Student: How does a small helical binder grip a site that mixes greasy side chains, charges and exposed backbone? The target is an allene oxide cyclase barrel-like domain-containing protein from the Terrabacteria group.

Target: MPSAVENPERQRSGQSTVVVVDYDRRVVSPADDSGISLVSTVLTEEFTGSLAGNGVADHVRVVRRDGTDTFTGIERFDGALDGRPGSFVLTAQGYTTARGVVHGRWEVVPGSATGELVGLRGHGVFTFIPECEDAGNAAANDVAERGAAADTLTYWYEAVD

Starting binder: DEDAEELRRVLRQHFRIYYALGAEALLRFRKMAKRFSPEDQEIYREVRAEMREEFGGDAAFFELLAR

The predicted pose of the binder on its target:
Amino acid sequence: MPSAVENPERQRSGQSTVVVVDYDRRVVSPADDSGISLVSTVLTEEFTGSLAGNGVADHVRVVRRDGTDTFTGIERFDGALDGRPGSFVLTAQGYTTARGVVHGRWEVVPGSATGELVGLRGHGVFTFIPECEDAGNAAANDVAERGAAADTLTYWYEAVD
Amino acid sequence: DEDAEELRRVLRQHFRIYYALGAEALLRFRKMAKRFSPEDQEIYREVRAEMREEFGGDAAFFELLAR
């Protein structure tokens, strides 16, 4: 039998929007002759929709001279998923394009869920459209991380042994 | 323009997500979109017109969104 993730009859879908409530950016390593800098960003987020609650994320980014980047990160969510309360941890990766649009994907860390979410597995994709950065490219400064973000997700619950 | 087509795809995805979450979410999306760059606002308006046809039963609401 294929795994539960390969059986669509047991999978559920959701949609959420995300607002960045607090944002802290720290340059880990300033740009050298390559023009590449390393940046850490810590985000506090508010989710509305299928995920309803708050998240704290830490992303590390490889930022190029033109403001594009790639990133990886972690996030703990605390709230409810389709009305079931609990928390979980996810890992994420993504990139920011020259237009400043962010594309990312994430997946639930197995075993991390609490409360009514125990056994939660899943993954999602998100996109972020930057506001005019003073305007400008959202990847160019802390203020530019604001904009419109939305997620879609697929999730299921593993049987507890 | 590949960058503009990327934004159109993302905007369509956002409209579908916000529409599924309801009127309050769409009105919030409208507010956020007013802060996009002028070029991106124009693309937003083009996609909004496309989405009005896709969600046809809500034409009056989409007229409100256009304000």

Tutor: It has to cover nonpolar surface while giving polar groups suitable partners. None of these binders has been made or assayed, so all structures and outcomes are computed. We compare each mutant with the parent, the best design so far.

Student: Binder L7 rests on target R99 and I129, and binder F29 on target A148. Does L7->V/F29->R undermine the parent's grip?

Tutor: Yes, severely, in the prediction. No reliable placement emerges. Shortening one greasy side chain and charging another may both cost nonpolar contact.

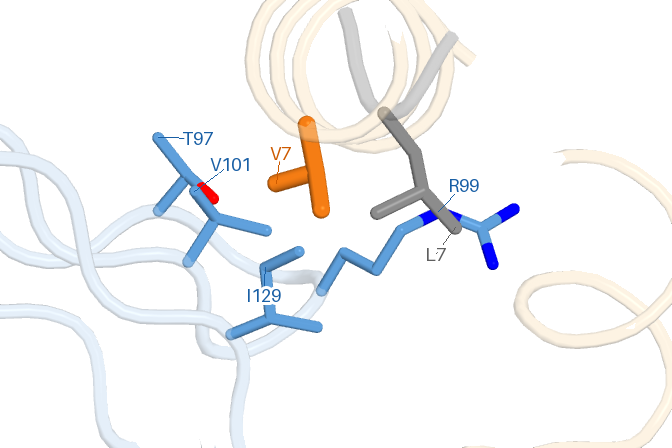
L7->V overlaid on the parent's pose near target R99 and I129, with the old side chain gray, the new one orange and target residues blue. Dashes in these pictures mark polar contacts in a single prediction; the description keeps to bonds found in a majority of the models.

Student: Binder R16 only grazes target Q15. Is R16->M likely to hurt?

Tutor: No, the predicted interaction stays about the same. Methionine also just brushes Q15, so the charge seems dispensable. We keep the parent.

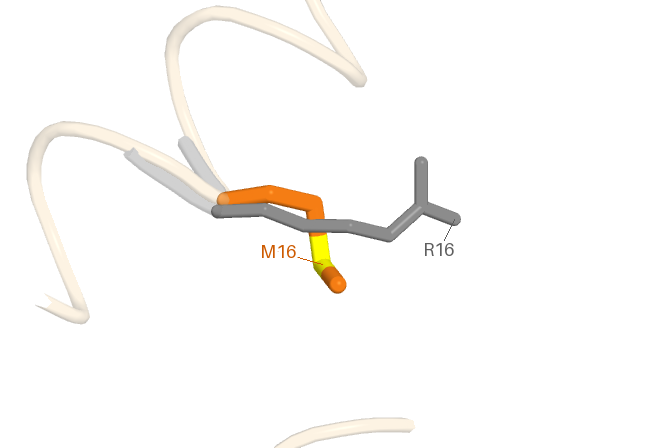
R16->M, with no target residue close enough to draw.

Student: Binder D3 just reaches target R99. Would D3->W outcompete the parent?

Tutor: No, it is predicted to lose, and its position becomes uncertain. A bulky ring may suit this polar edge poorly.

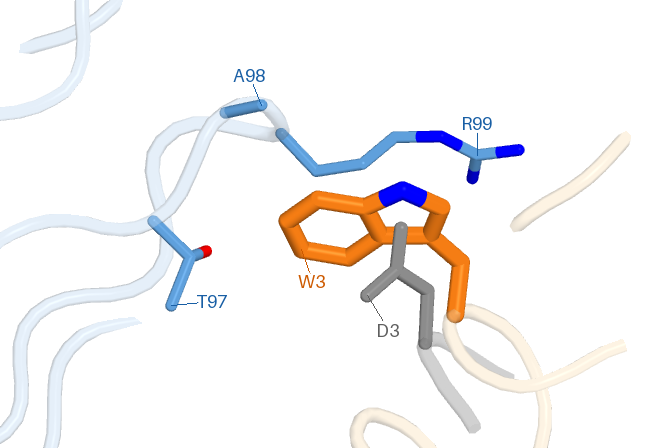
D3->W near target T97, A98 and R99.

Student: Binder I17 nestles against target Q15, A150 and T152. Does I17->Y disrupt association?

Tutor: Yes, predicted association suffers greatly, with no dependable docking. Tyrosine is probably too large for the space isoleucine fills.

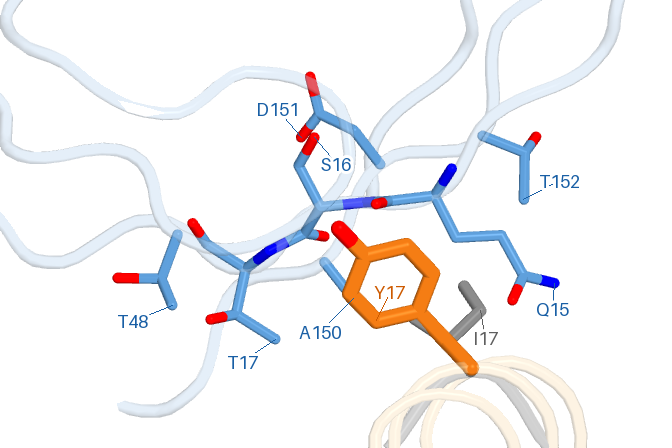
I17->Y overlaid on the parent's pose near target Q15, A150 and T152.

Student: Binder E39 forms a salt bridge with target R99. What does E39->I do?

Tutor: It weakens predicted binding and leaves the arrangement unresolved. Isoleucine cannot pair with arginine's charge, which likely explains the loss.

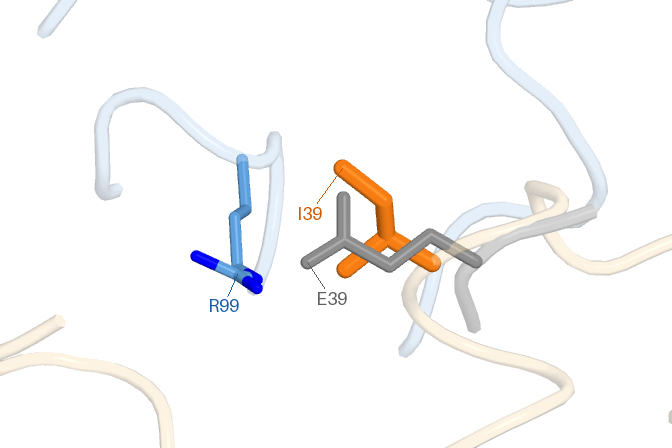
E39->I beside target R99.

Student: Binder D1 skims target R99. Binder R35 lies against target E131, forms a salt bridge with it, and shares a backbone hydrogen bond with target C132. Does D1->P/R35->V undermine binding?

Tutor: Yes, the modelled loss is large, and no convincing complex forms. I suspect the missing salt bridge, though proline may contribute.

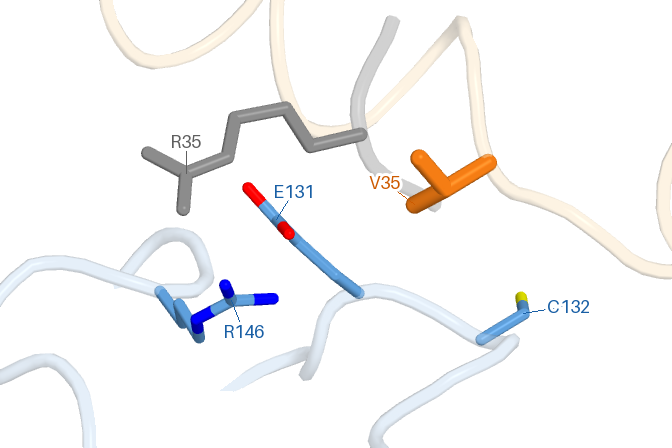
R35->V near target E131, C132 and R146.

Student: Binder Q13 brushes target V125 and T127. Binder H14 hydrogen-bonds to target T127's side chain and backbone, and also touches I129 and A148 through A150. Would Q13->T/H14->F hurt?

Tutor: Yes, it is expected to. F14 keeps the packing but loses both hydrogen bonds, and T13 makes no lasting contact. Binder V10 also leaves target V101, and binder L21 leaves target S16. Filling histidine's space may be insufficient without its polar nitrogens, although neither replacement is isolated.

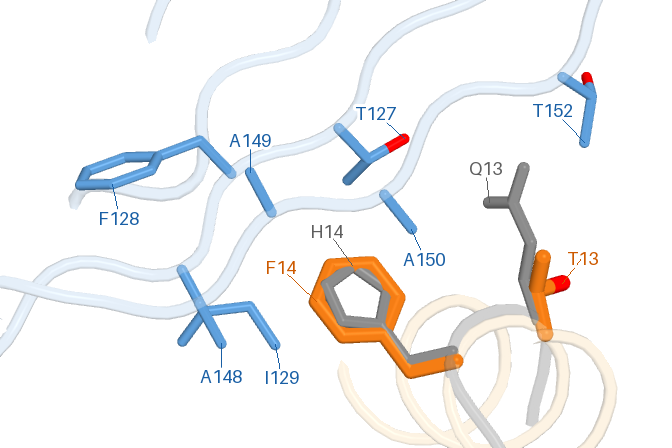
Q13->T/H14->F near target T127, I129 and A148 through A150.

Student: Binder E6 touches and hydrogen-bonds to target T97 and H103, while binder I17 sits by target Q15, A150 and T152. Would E6->F/I17->Y beat the parent?

Tutor: No, it should lose heavily, and the model cannot place it reliably. Phenylalanine cannot make glutamate's hydrogen bonds, but I17->Y alone already fares very badly, so we cannot judge E6->F.

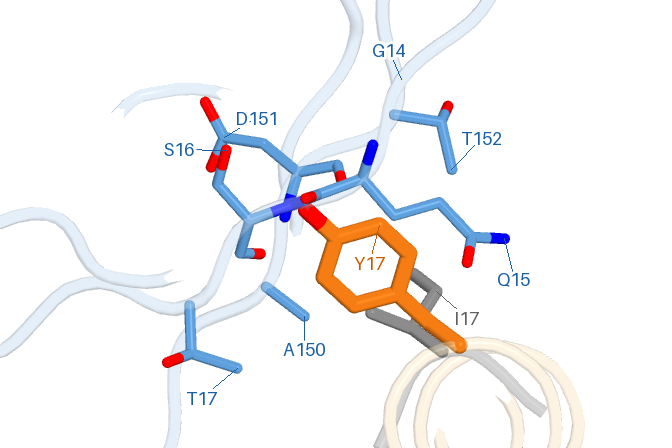
I17->Y overlaid on the parent's pose near target Q15, T17, A150 and T152.

Student: Binder H14 bonds to target T127, and binder A20 grazes target Q15. Does H14->K/A20->S disrupt association?

Tutor: Yes, computed association falls sharply, with no settled position. Flexible, charged lysine may poorly imitate a ring that both packs and hydrogen-bonds, though serine's share is unknown.

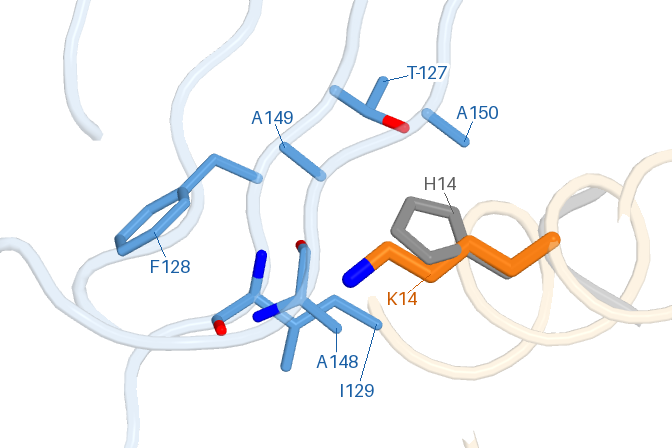
H14->K overlaid on the parent's pose near target T127, I129 and A150.

Student: Back at binder D3, on the fringe of target R99, what does D3->N do?

Tutor: Predicted binding holds steady, so the parent stays. Asparagine keeps the same faint contact, suggesting that tryptophan's trouble is bulk or greasiness rather than lost charge.

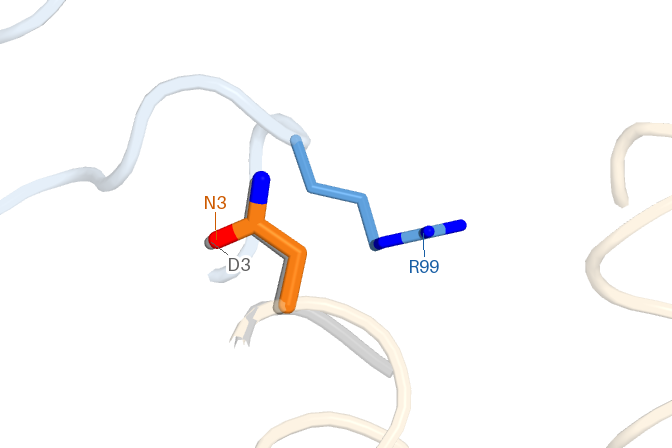
D3->N beside target R99.

Student: Binder D1 skims target R99, and binder R35 engages target E131 and C132. Does D1->E/R35->Y undermine binding?

Tutor: Yes, greatly, according to the model, which finds no trustworthy fit. Aspartate to glutamate is mild, so suspicion again falls on losing R35's charge, without proof.

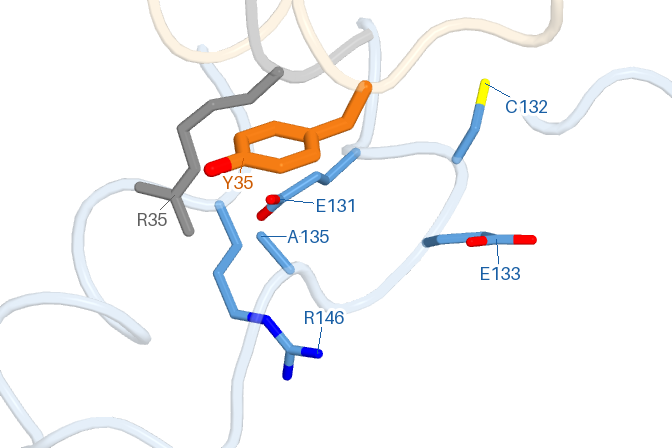
R35->Y near target E131, C132 and R146.

Student: Binder L7 leans on target R99 and I129, while binder Q13 brushes target V125 and T127. Is L7->R/Q13->E likely to hurt?

Tutor: Yes, the predicted harm is large and the placement uncertain. Arginine would bring positive charge beside R99 and greasy I129, a plausible mismatch, but E13 could also matter.

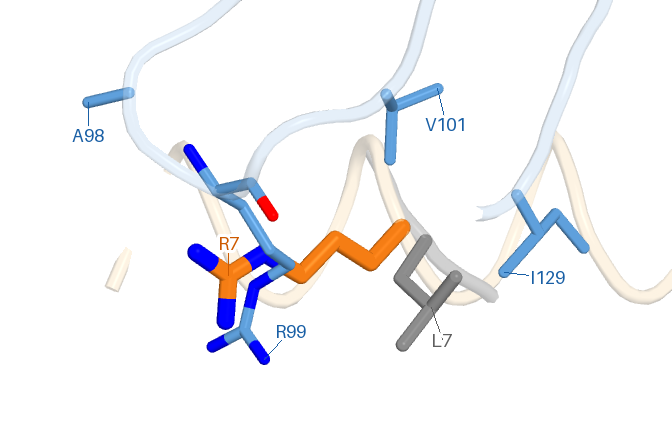
L7->R overlaid on the parent's pose near target R99, V101 and I129.

Student: Binder F36 covers target I129 and A148, and binder D40 makes a salt bridge with target R99. Would F36->M/D40->N outcompete the parent?

Tutor: No, it is predicted to fall behind. M36 touches only I129, N40 hydrogen-bonds to R99, and binder D3 settles against R99. Losing the ring's broad face may be costly, but the two replacements cannot be separated.

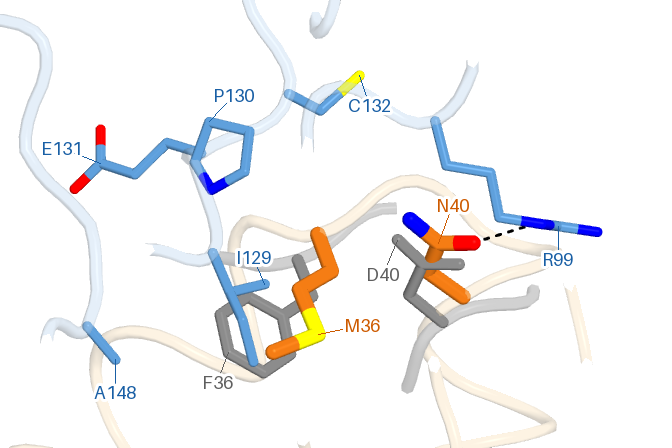
F36->M/D40->N near target R99, I129 and A148.

Student: Binder M32 touches target A148, and binder D40 pairs with target R99. Does M32->Q/D40->S disrupt association?

Tutor: No, it promotes predicted association and becomes the parent. Q32 keeps A148 and adds a hydrogen bond to target G147's backbone. S40 hardly reaches R99, and binder Y18 loses its hydrogen bond to target A149's backbone. An amide plausibly suits this loop's exposed backbone, though either replacement could deserve the credit. The D40 salt bridge appears expendable here.

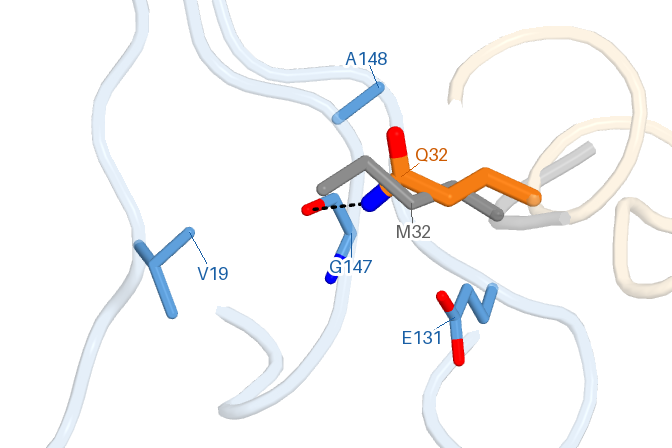
M32->Q near target E131, G147 and A148.

Student: In this parent, binder A20 grazes target Q15, and binder F36 lies on target I129 and E131. What does A20->L/F36->H do?

Tutor: It greatly weakens predicted binding, leaving no credible docking. Histidine may be too polar to cover I129, or leucine may crowd the edge.

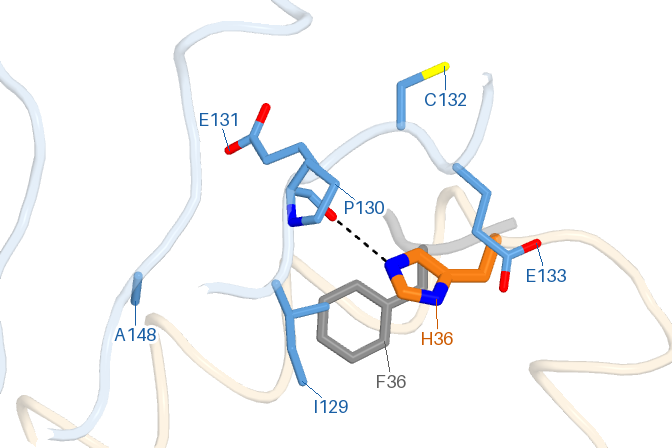
F36->H near target I129, P130 and E131.

Student: Binder L21 rests against target Q15 and S16. Does L21->S undermine binding?

Tutor: Yes, the prediction is worse. S21 holds no steady contact, and binder H14 loses its bond to target T127's backbone, although binder Q13 gains one to T127. Serine is probably too short to support this end of the helix.

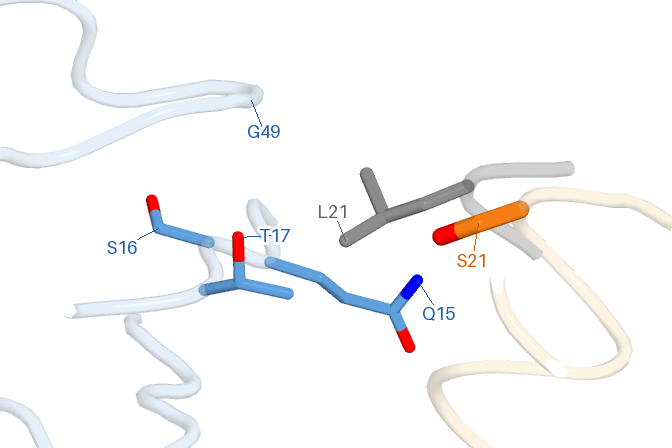
L21->S near target Q15, S16 and T17.

Student: Binder Y18 now touches just target T17. Is Y18->F likely to hurt?

Tutor: No, it is predicted to help, and we carry it forward. F18 contacts both T17 and A150. Binder R28 gains hydrogen bonds to the backbone of target V143, A144 and R146, while binder H14 leaves target A148 and A149, and binder F29 leaves A148. Tyrosine had already lost its hydrogen bond to the target, so shedding the hydroxyl may let the ring settle better.

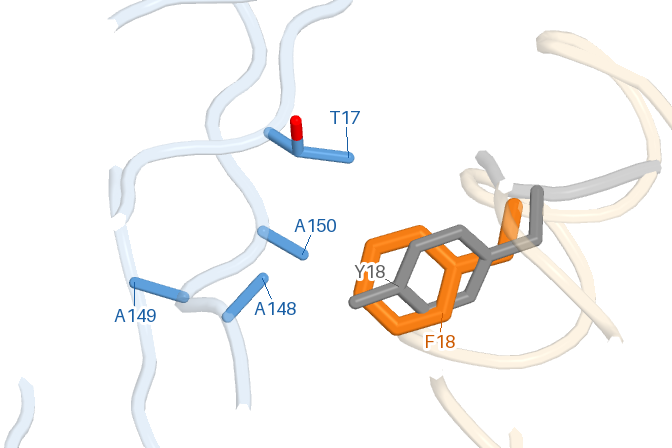
Y18->F near target T17, A149 and A150.

Student: Which design comes out best?

Tutor: The one carrying Y18->F/M32->Q/D40->S. It has a confidently modelled interface and is predicted to bind far better than the start.

Final binder: DEDAEELRRVLRQHFRIFYALGAEALLRFRKQAKRFSPESQEIYREVRAEMREEFGGDAAFFELLAR

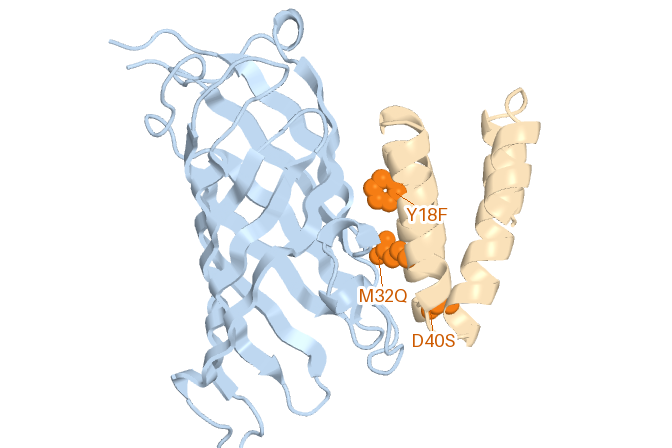
The final complex, with the target pale blue, the binder pale orange and side chains that differ from the start as orange spheres.

Student: So what does this target want?

Tutor: The predictions favor a nonpolar cover for target I129, supplied by binder L7, V10, L11, F29 and F36. Along the first helix, they favor compact I17 and hydroxyl-free F18 at target A150, with L21 reaching target Q15 and S16.

They also favor well-placed polar partners. Binder H14 bonds to target T127, and binder E6 to target T97 and H103. Binder Q32 now bonds to target I129's backbone, while binder R28 holds the backbone around target A144. Binder E39, R35 and K31 pair with target R99, E145's neighbour in the site E131, and E145 itself, respectively. Several of these preferences rest only on contacts or paired replacements.

The predictions argue against bulky rings at binder positions 3 and 17, shrinking L21 and removing E39's charge. More tentatively, they discourage replacing L7, H14, R35 or F36.